# Side-chain replacements in a minibinder for an HTH arsR-type protein

The target is an HTH arsR-type domain-containing protein.

Target sequence: MKPRCCIDNKTLREVGRTAGLLKIIAEENRLKILCTLKVGERCACDIADDIGIPQNLASHHLKALKDERLIESRKEGVRVIYRINKKAVSKFNSLLNDFLQAYE

Starting binder sequence: SVEEEARRFERRLREYMEALREVSRALDELLRDDPDVSEEDLEELSRWLLRAMTEAARAADRFLEAARRLPAAKAQ

The two are predicted to dock like this:
């Protein structure tokens, strides 16, 4: 039986942040973008081609993921290159593991 | 109750973590010369991951709502 002492305000705020991030990522095109970027960094046009959507729609999803700092970008000439923010992803996974250990 | 919603959230998180591991493994396998998973397999795993993430987010909201009703949670 799990101890009740792990329900505190810090834990509840972390659960809320987790829920927010899950809702942002739980979209088919955003998942496809993240899967594509796991293989390697790409520009927006290559990402759009890879997942089969218009570039304007891909740019919308890339902005949403970047605003949450799940991905990063840099300019390379006239192109913008995107990559996974490995630190942010690792931090998210650590928060989930901490919560699960408190309820084991 | 809060305990019930916490257990539900835990189950959904464990399913999410499992689905994420399986999608990651399938992606790594597809990069090999002779993969033992197909693109169709990856698509099925990705749909599972999407559902698991959605359900985990909903369970988190339900857990937070239940916890908000506790007097100690309101006293923040």

All structures and effects on binding described here are computed predictions, not laboratory measurements.

## The facing helices and their edges

The first trial changes binder tyrosine 16 to alanine and aspartate 28 to arginine, and the modelled interaction gets weaker than that of the starting design. No reliable binding arrangement emerges. Alanine removes a ring that rests against target Leu22, Phe92 and Leu96, while arginine reverses a charge paired with target Lys38. Either could be responsible.

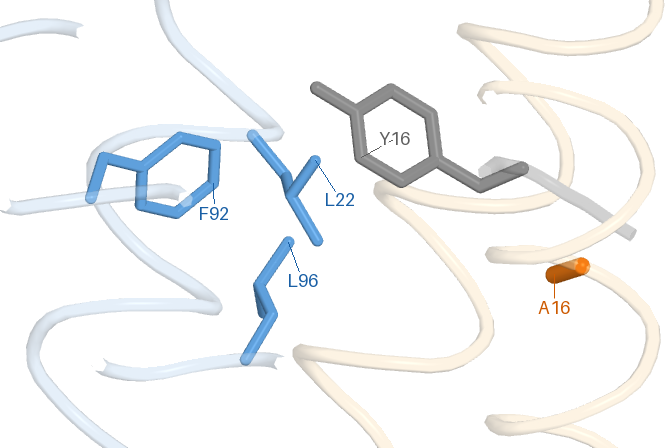
Tyrosine 16 (gray) to alanine (orange), overlaid on the earlier pose, with target Leu22, Phe92 and Leu96 in blue. These views use one predicted model apiece and draw its polar contacts as dashes; the discussion ignores those that don't recur across predictions.

Changing binder leucine 20 to serine and methionine 53 to phenylalanine is predicted to impair binding. Leu20 only grazes target Asn93, whereas Met53 nestles against target Leu22, Ile25 and Ala26. A rigid ring may fit there less well than flexible methionine, but the variant's placement is uncertain and the two effects cannot be separated.

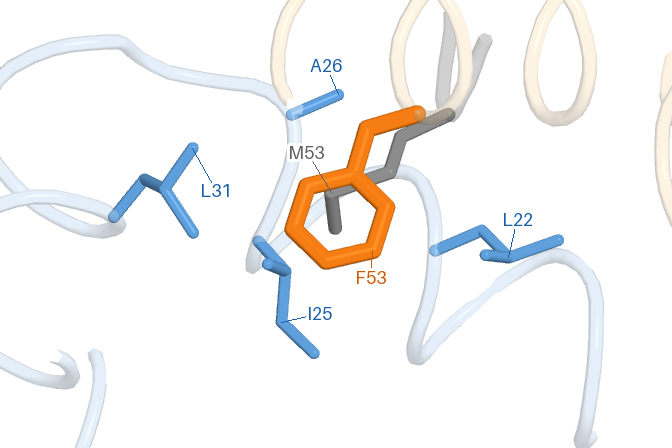
Methionine 53 to phenylalanine, beside target Leu22, Ile25, Ala26 and Leu31.

The next trial takes binder glutamate 10 to isoleucine and methionine 53 to tryptophan, weakening the modelled interaction. Glu10 originally lies against target Leu100 and Tyr103. Disturbing that contact or crowding the methionine site could explain why the variant finds no convincing fit.

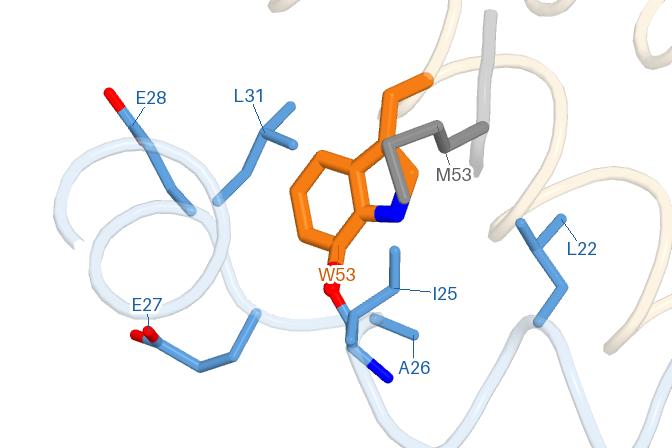
Methionine 53 to tryptophan, among target Leu22, Ile25, Ala26, Glu27, Glu28 and Leu31.

Binder glutamate 3 to isoleucine leaves predicted binding about the same. Glutamate merely brushes target Arg4 and isoleucine makes no lasting contact, so little appears to be at stake. The starting design remains the running best.

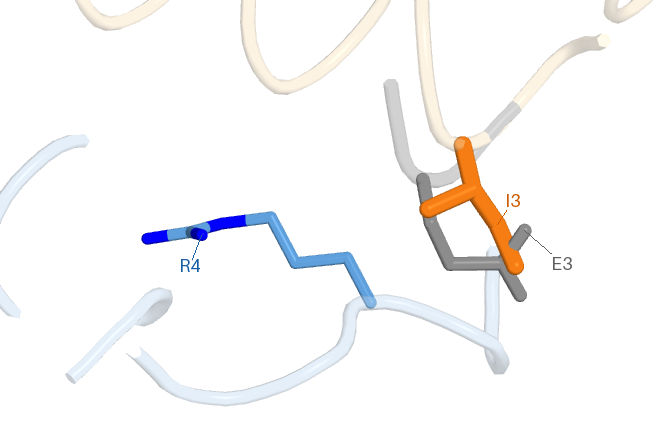
Glutamate 3 to isoleucine, with target Arg4.

With binder glutamate 29 changed to arginine and proline 71 to arginine, the modelled interaction gets stronger. Unlike proline, Arg71 reaches the target, hydrogen bonding to its Ile7 backbone and Asn9 and leaning on its Leu12. Position 29 has no persistent contact before or after, and binder Leu27 loses touch with target Cys35. Arg71 is the likelier contributor, though it is not tested alone. Both replacements carry forward.

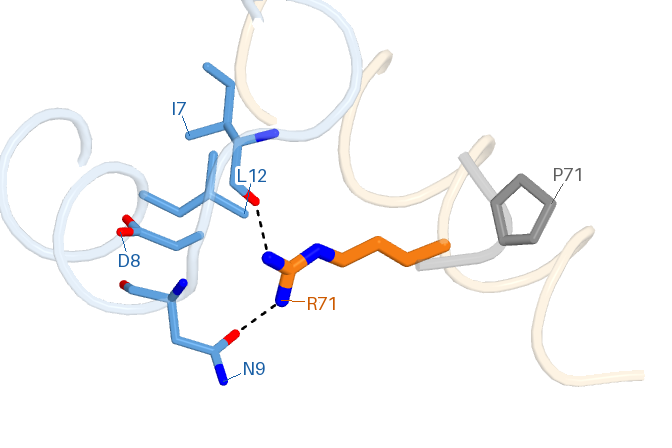
Proline 71 to arginine, beside target Ile7, Asp8, Asn9 and Leu12.

On this new running best, binder threonine 54 to tyrosine is predicted to impair binding. Threonine just reaches target Ala26, and the variant cannot be placed with confidence. There may be too little room here for an aromatic ring.

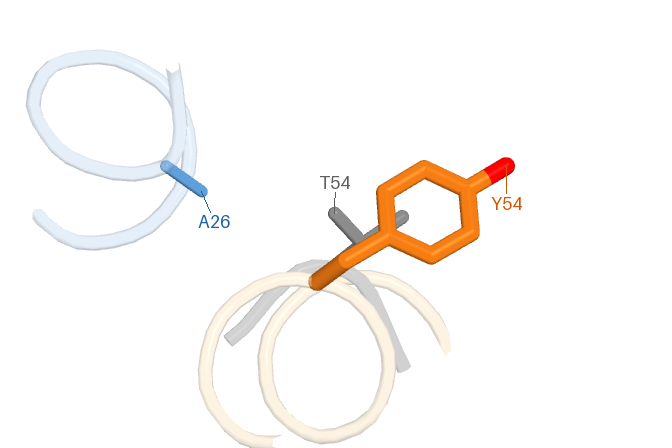
Threonine 54 to tyrosine, near target Ala26.

Changing binder glutamate 3 to glutamine makes little difference to the modelled interaction and is not retained. In the running best, Glu3 touches target Cys5, whereas glutamine has no regular partner. As with isoleucine, the result suggests that this position's charge is dispensable.

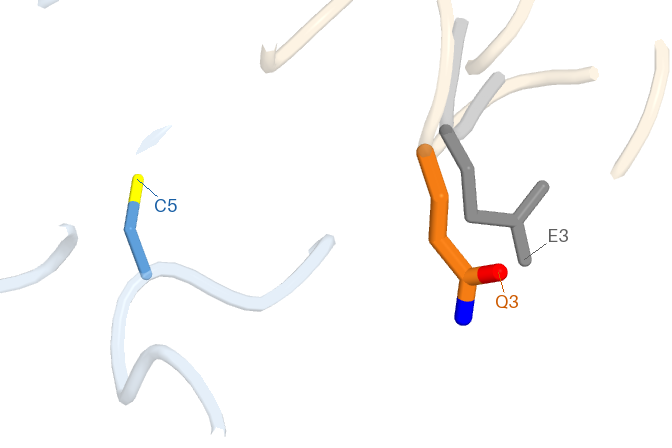
Glutamate 3 to glutamine, with target Cys5.

After binder arginine 21 is changed to lysine, predicted binding holds level, and arginine stays. Both side chains are positive and neither consistently engages the target. The contact between binder Glu3 and target Cys5 disappears without evident cost.

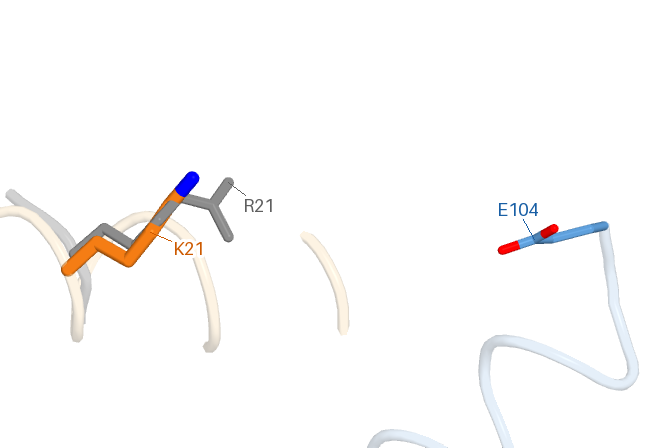
Arginine 21 to lysine, with target Glu104.

## The nonpolar face and its polar neighbours

Binder leucine 50 to histidine makes the modelled interaction much weaker. Leucine sits against target Ala26, Glu27 and Glu28, and no dependable arrangement is found with histidine. Despite the acidic neighbours, the site probably suits an aliphatic side chain that covers their carbon atoms better than a polar ring does.

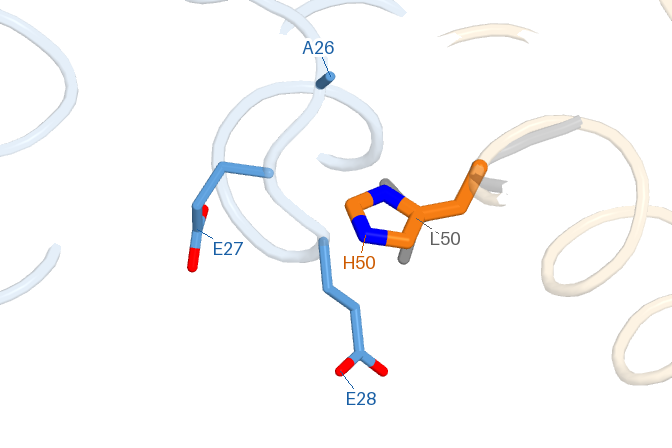
Leucine 50 to histidine, overlaid on the earlier pose, with target Ala26, Glu27 and Glu28.

Together, binder aspartate 61 to histidine and arginine 71 to tyrosine are predicted to impair binding severely. They remove the negative charge that pairs with target Lys23 and the arginine that hydrogen bonds to target Ile7 and Asn9. The variant's position is unresolved, and either loss could matter.

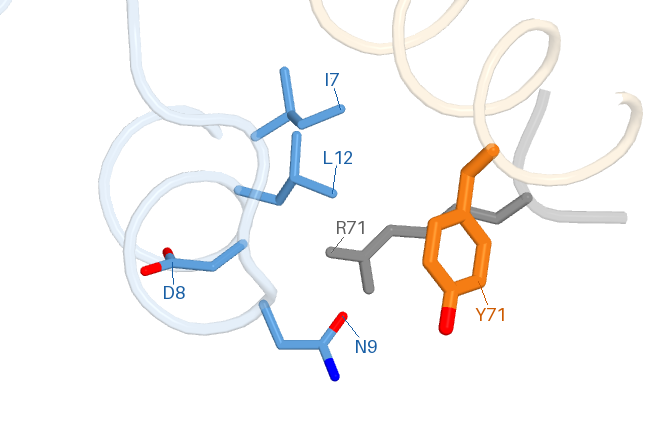
Arginine 71 to tyrosine, beside target Ile7, Asp8, Asn9 and Leu12.

A trial combining binder leucine 13 to tryptophan with leucine 70 to lysine sharply weakens the modelled interaction. Leu13 fits against target Leu96, Phe99 and Leu100, while Leu70 has no stable target contact. Crowding by tryptophan is plausible, but without a trustworthy structure or a separate test, lysine cannot be excluded.

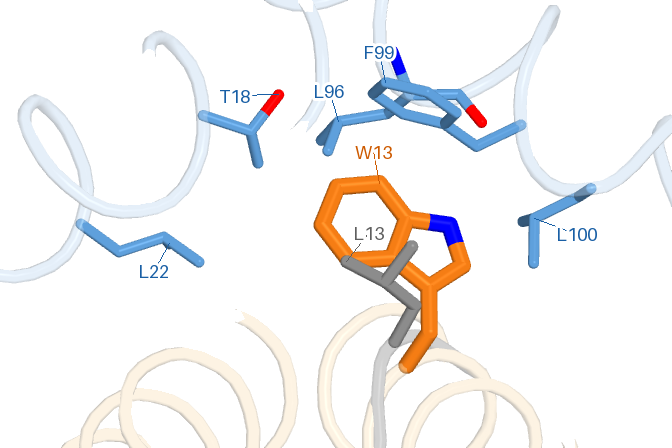
Leucine 13 to tryptophan, overlaid on the earlier pose, with target Thr18, Leu22, Leu96, Phe99 and Leu100.

On its own, binder leucine 13 to serine is predicted to impair binding. The complex becomes uncertain, presumably because small, polar serine cannot cover the same hydrophobic patch. Both trials at this position are consistent with a preference for a medium-sized nonpolar side chain.

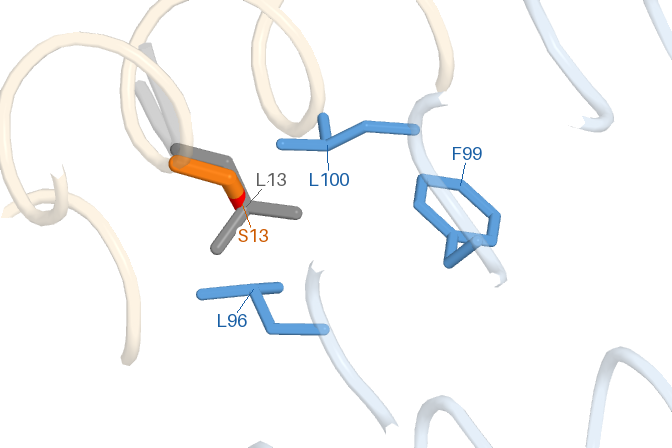
Leucine 13 to serine, facing target Leu96, Phe99 and Leu100.

When binder methionine 53 goes to phenylalanine and threonine 54 to serine, the modelled interaction gets far weaker. In the running best, Met53 meets target Ile25 and Ala26, and Thr54 skims the latter. Neither variant containing Phe53 docks convincingly, which casts suspicion on the ring, although each has a second replacement.

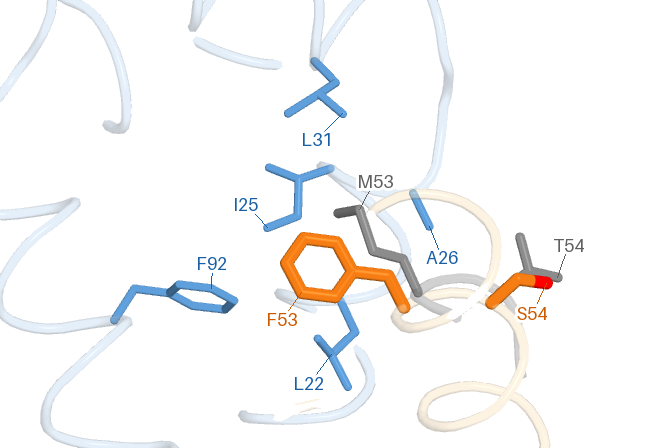
Methionine 53 to phenylalanine and threonine 54 to serine, with target Leu22, Ile25, Ala26, Leu31 and Phe92.

Changing binder leucine 27 to glutamine and leucine 70 to tryptophan is predicted to improve binding. Where Leu27 has no lasting contact, Gln27 rests on target Cys35 and hydrogen bonds to its backbone. Position 70 still lacks a regular target partner, and binder Leu50 trades target Glu28 for Leu31. The new amide offers a plausible explanation, though its effect is not isolated. Both replacements join the running best.

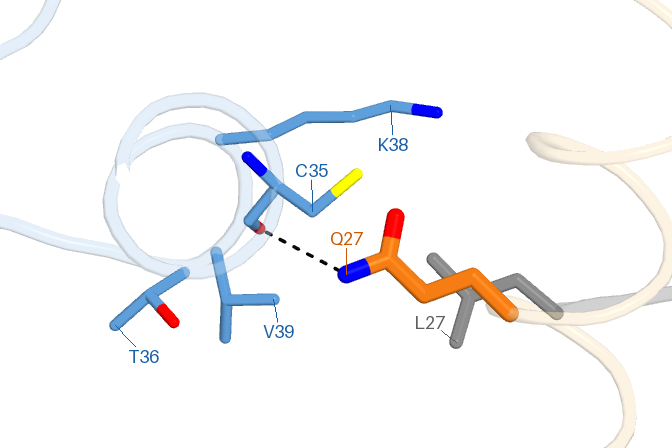
Leucine 27 to glutamine, near target Cys35, Thr36, Lys38 and Val39.

Binder methionine 53 to histidine, paired with aspartate 61 to glutamate, greatly weakens the modelled interaction. No clear placement remains. Histidine may be too polar for methionine's site among target Leu22, Ile25, Ala26 and Leu31. Glutamate keeps the negative charge, but its extra length could disturb the salt bridge to target Lys23.

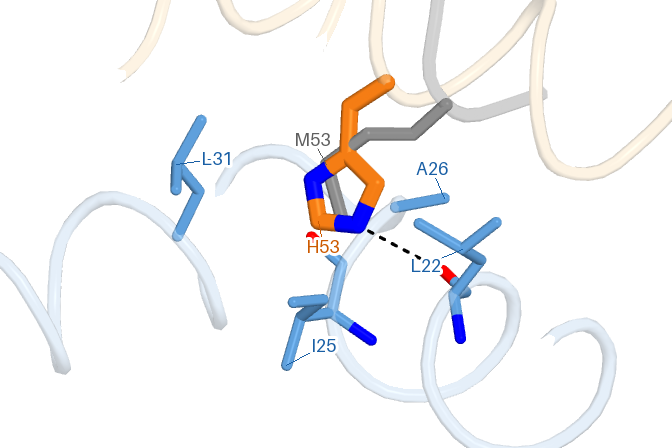
Methionine 53 to histidine, among target Leu22, Ile25, Ala26 and Leu31.

## The connecting loop and the adjoining helix

With binder valine 37 changed to glutamate, the modelled interaction gets much stronger, and the replacement is kept. Valine makes no sustained target contact from this loop, whereas glutamate forms a salt bridge with target Lys38. The binder also shifts: its Phe9 moves to target Ile7, its Tyr16 takes over target Val15 and Phe99, and its Ala6 leaves target Tyr103. The gain may reflect both the charge pair and the new seating.

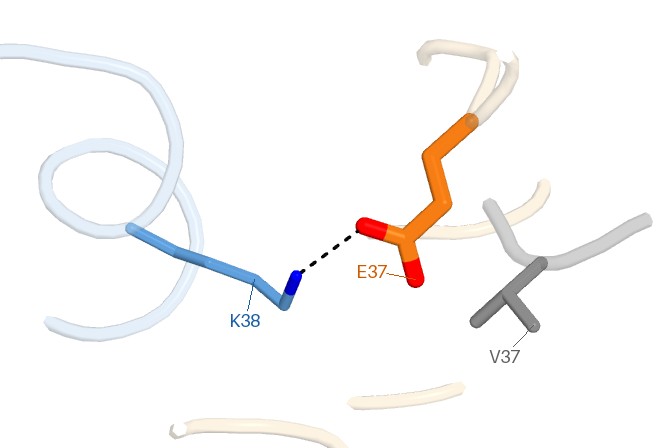
Valine 37 to glutamate, with the old binder overlaid on the new pose, beside target Lys38.

Taking binder leucine 20 to phenylalanine and aspartate 33 to isoleucine is predicted to impair binding greatly. In the shifted running best, Leu20 lies against target Leu96, Phe99 and Leu100, and Asp33 pairs with target Lys86. Phenylalanine may overfill the patch, and isoleucine cannot form the salt bridge. The variant's structure is too uncertain to distinguish these explanations.

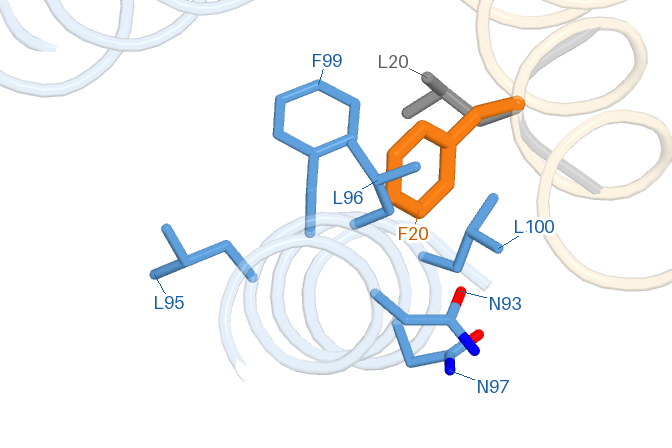
Leucine 20 to phenylalanine, overlaid on the earlier pose, with target residues including Leu96, Phe99 and Leu100.

Binder leucine 30 to alanine leaves the modelled interaction far weaker. Leucine touches target Cys35, Lys38 and Ile84, and the shorter alanine keeps none of these contacts. The binder moves again, its Phe9 returning to target Val15 and Phe99 as its Tyr16 leaves them. This suggests that Leu30 helps hold the shifted arrangement.

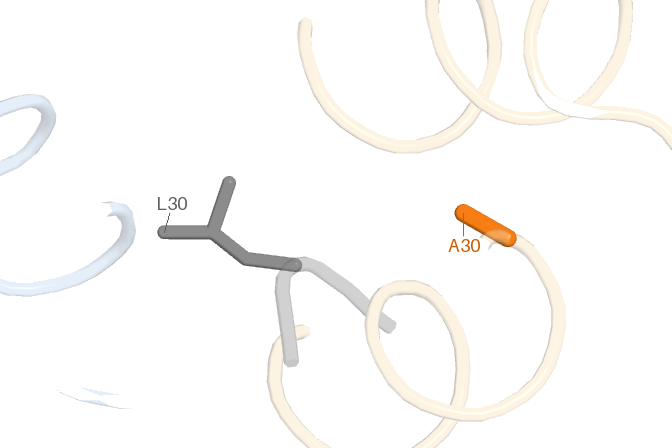
Leucine 30 to alanine, with the old binder overlaid on the new pose.

## The interface as a whole

The best design overall combines leucine 27 to glutamine, glutamate 29 to arginine, valine 37 to glutamate, leucine 70 to tryptophan and proline 71 to arginine. Its interface is modelled with confidence, and its predicted binding is much stronger than at the start.

Final binder sequence: SVEEEARRFERRLREYMEALREVSRAQDRLLRDDPDESEEDLEELSRWLLRAMTEAARAADRFLEAARRWRAAKAQ

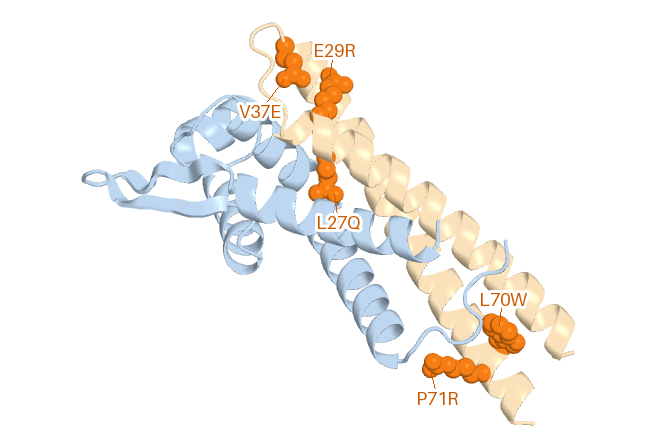
The final complex, with the target pale blue, the binder pale orange and side chains that differ from the start as orange spheres.

The predictions favor two helices presenting closely fitted nonpolar side chains. Binder Leu13 and Leu20 cover the patch around target Phe99, binder Leu30 sits by target Cys35 and Ile84, and binder Leu50 and Met53 cover the stretch from target Leu22 to Leu31. Binder Tyr16 adds an aromatic contact with target Val15 and Phe99. Binder Phe9, Phe63 and Leu64 extend this surface, although no trial tests them.

Around that face, the predictions favor acidic residues opposite lysines: binder Glu37, Asp33 and Asp61 pair with target Lys38, Lys86 and Lys23, respectively, with only Glu37 tested alone. They also favor a long hydrogen bond donor at binder position 71, reaching target Ileimport7 and Asn9. Binder Gln27 ends up against target Phe92 and Asn93, so its earlier backbone hydrogen bond appears unnecessary in the final arrangement.

The modelled outcomes argue against shrinking binder Leu13 or Leu30, and against histidine at position 50 or tyrosine at 54. Less directly, paired replacements caution against rings at binder positions 13, 20 and 53 and against removing the salt bridges.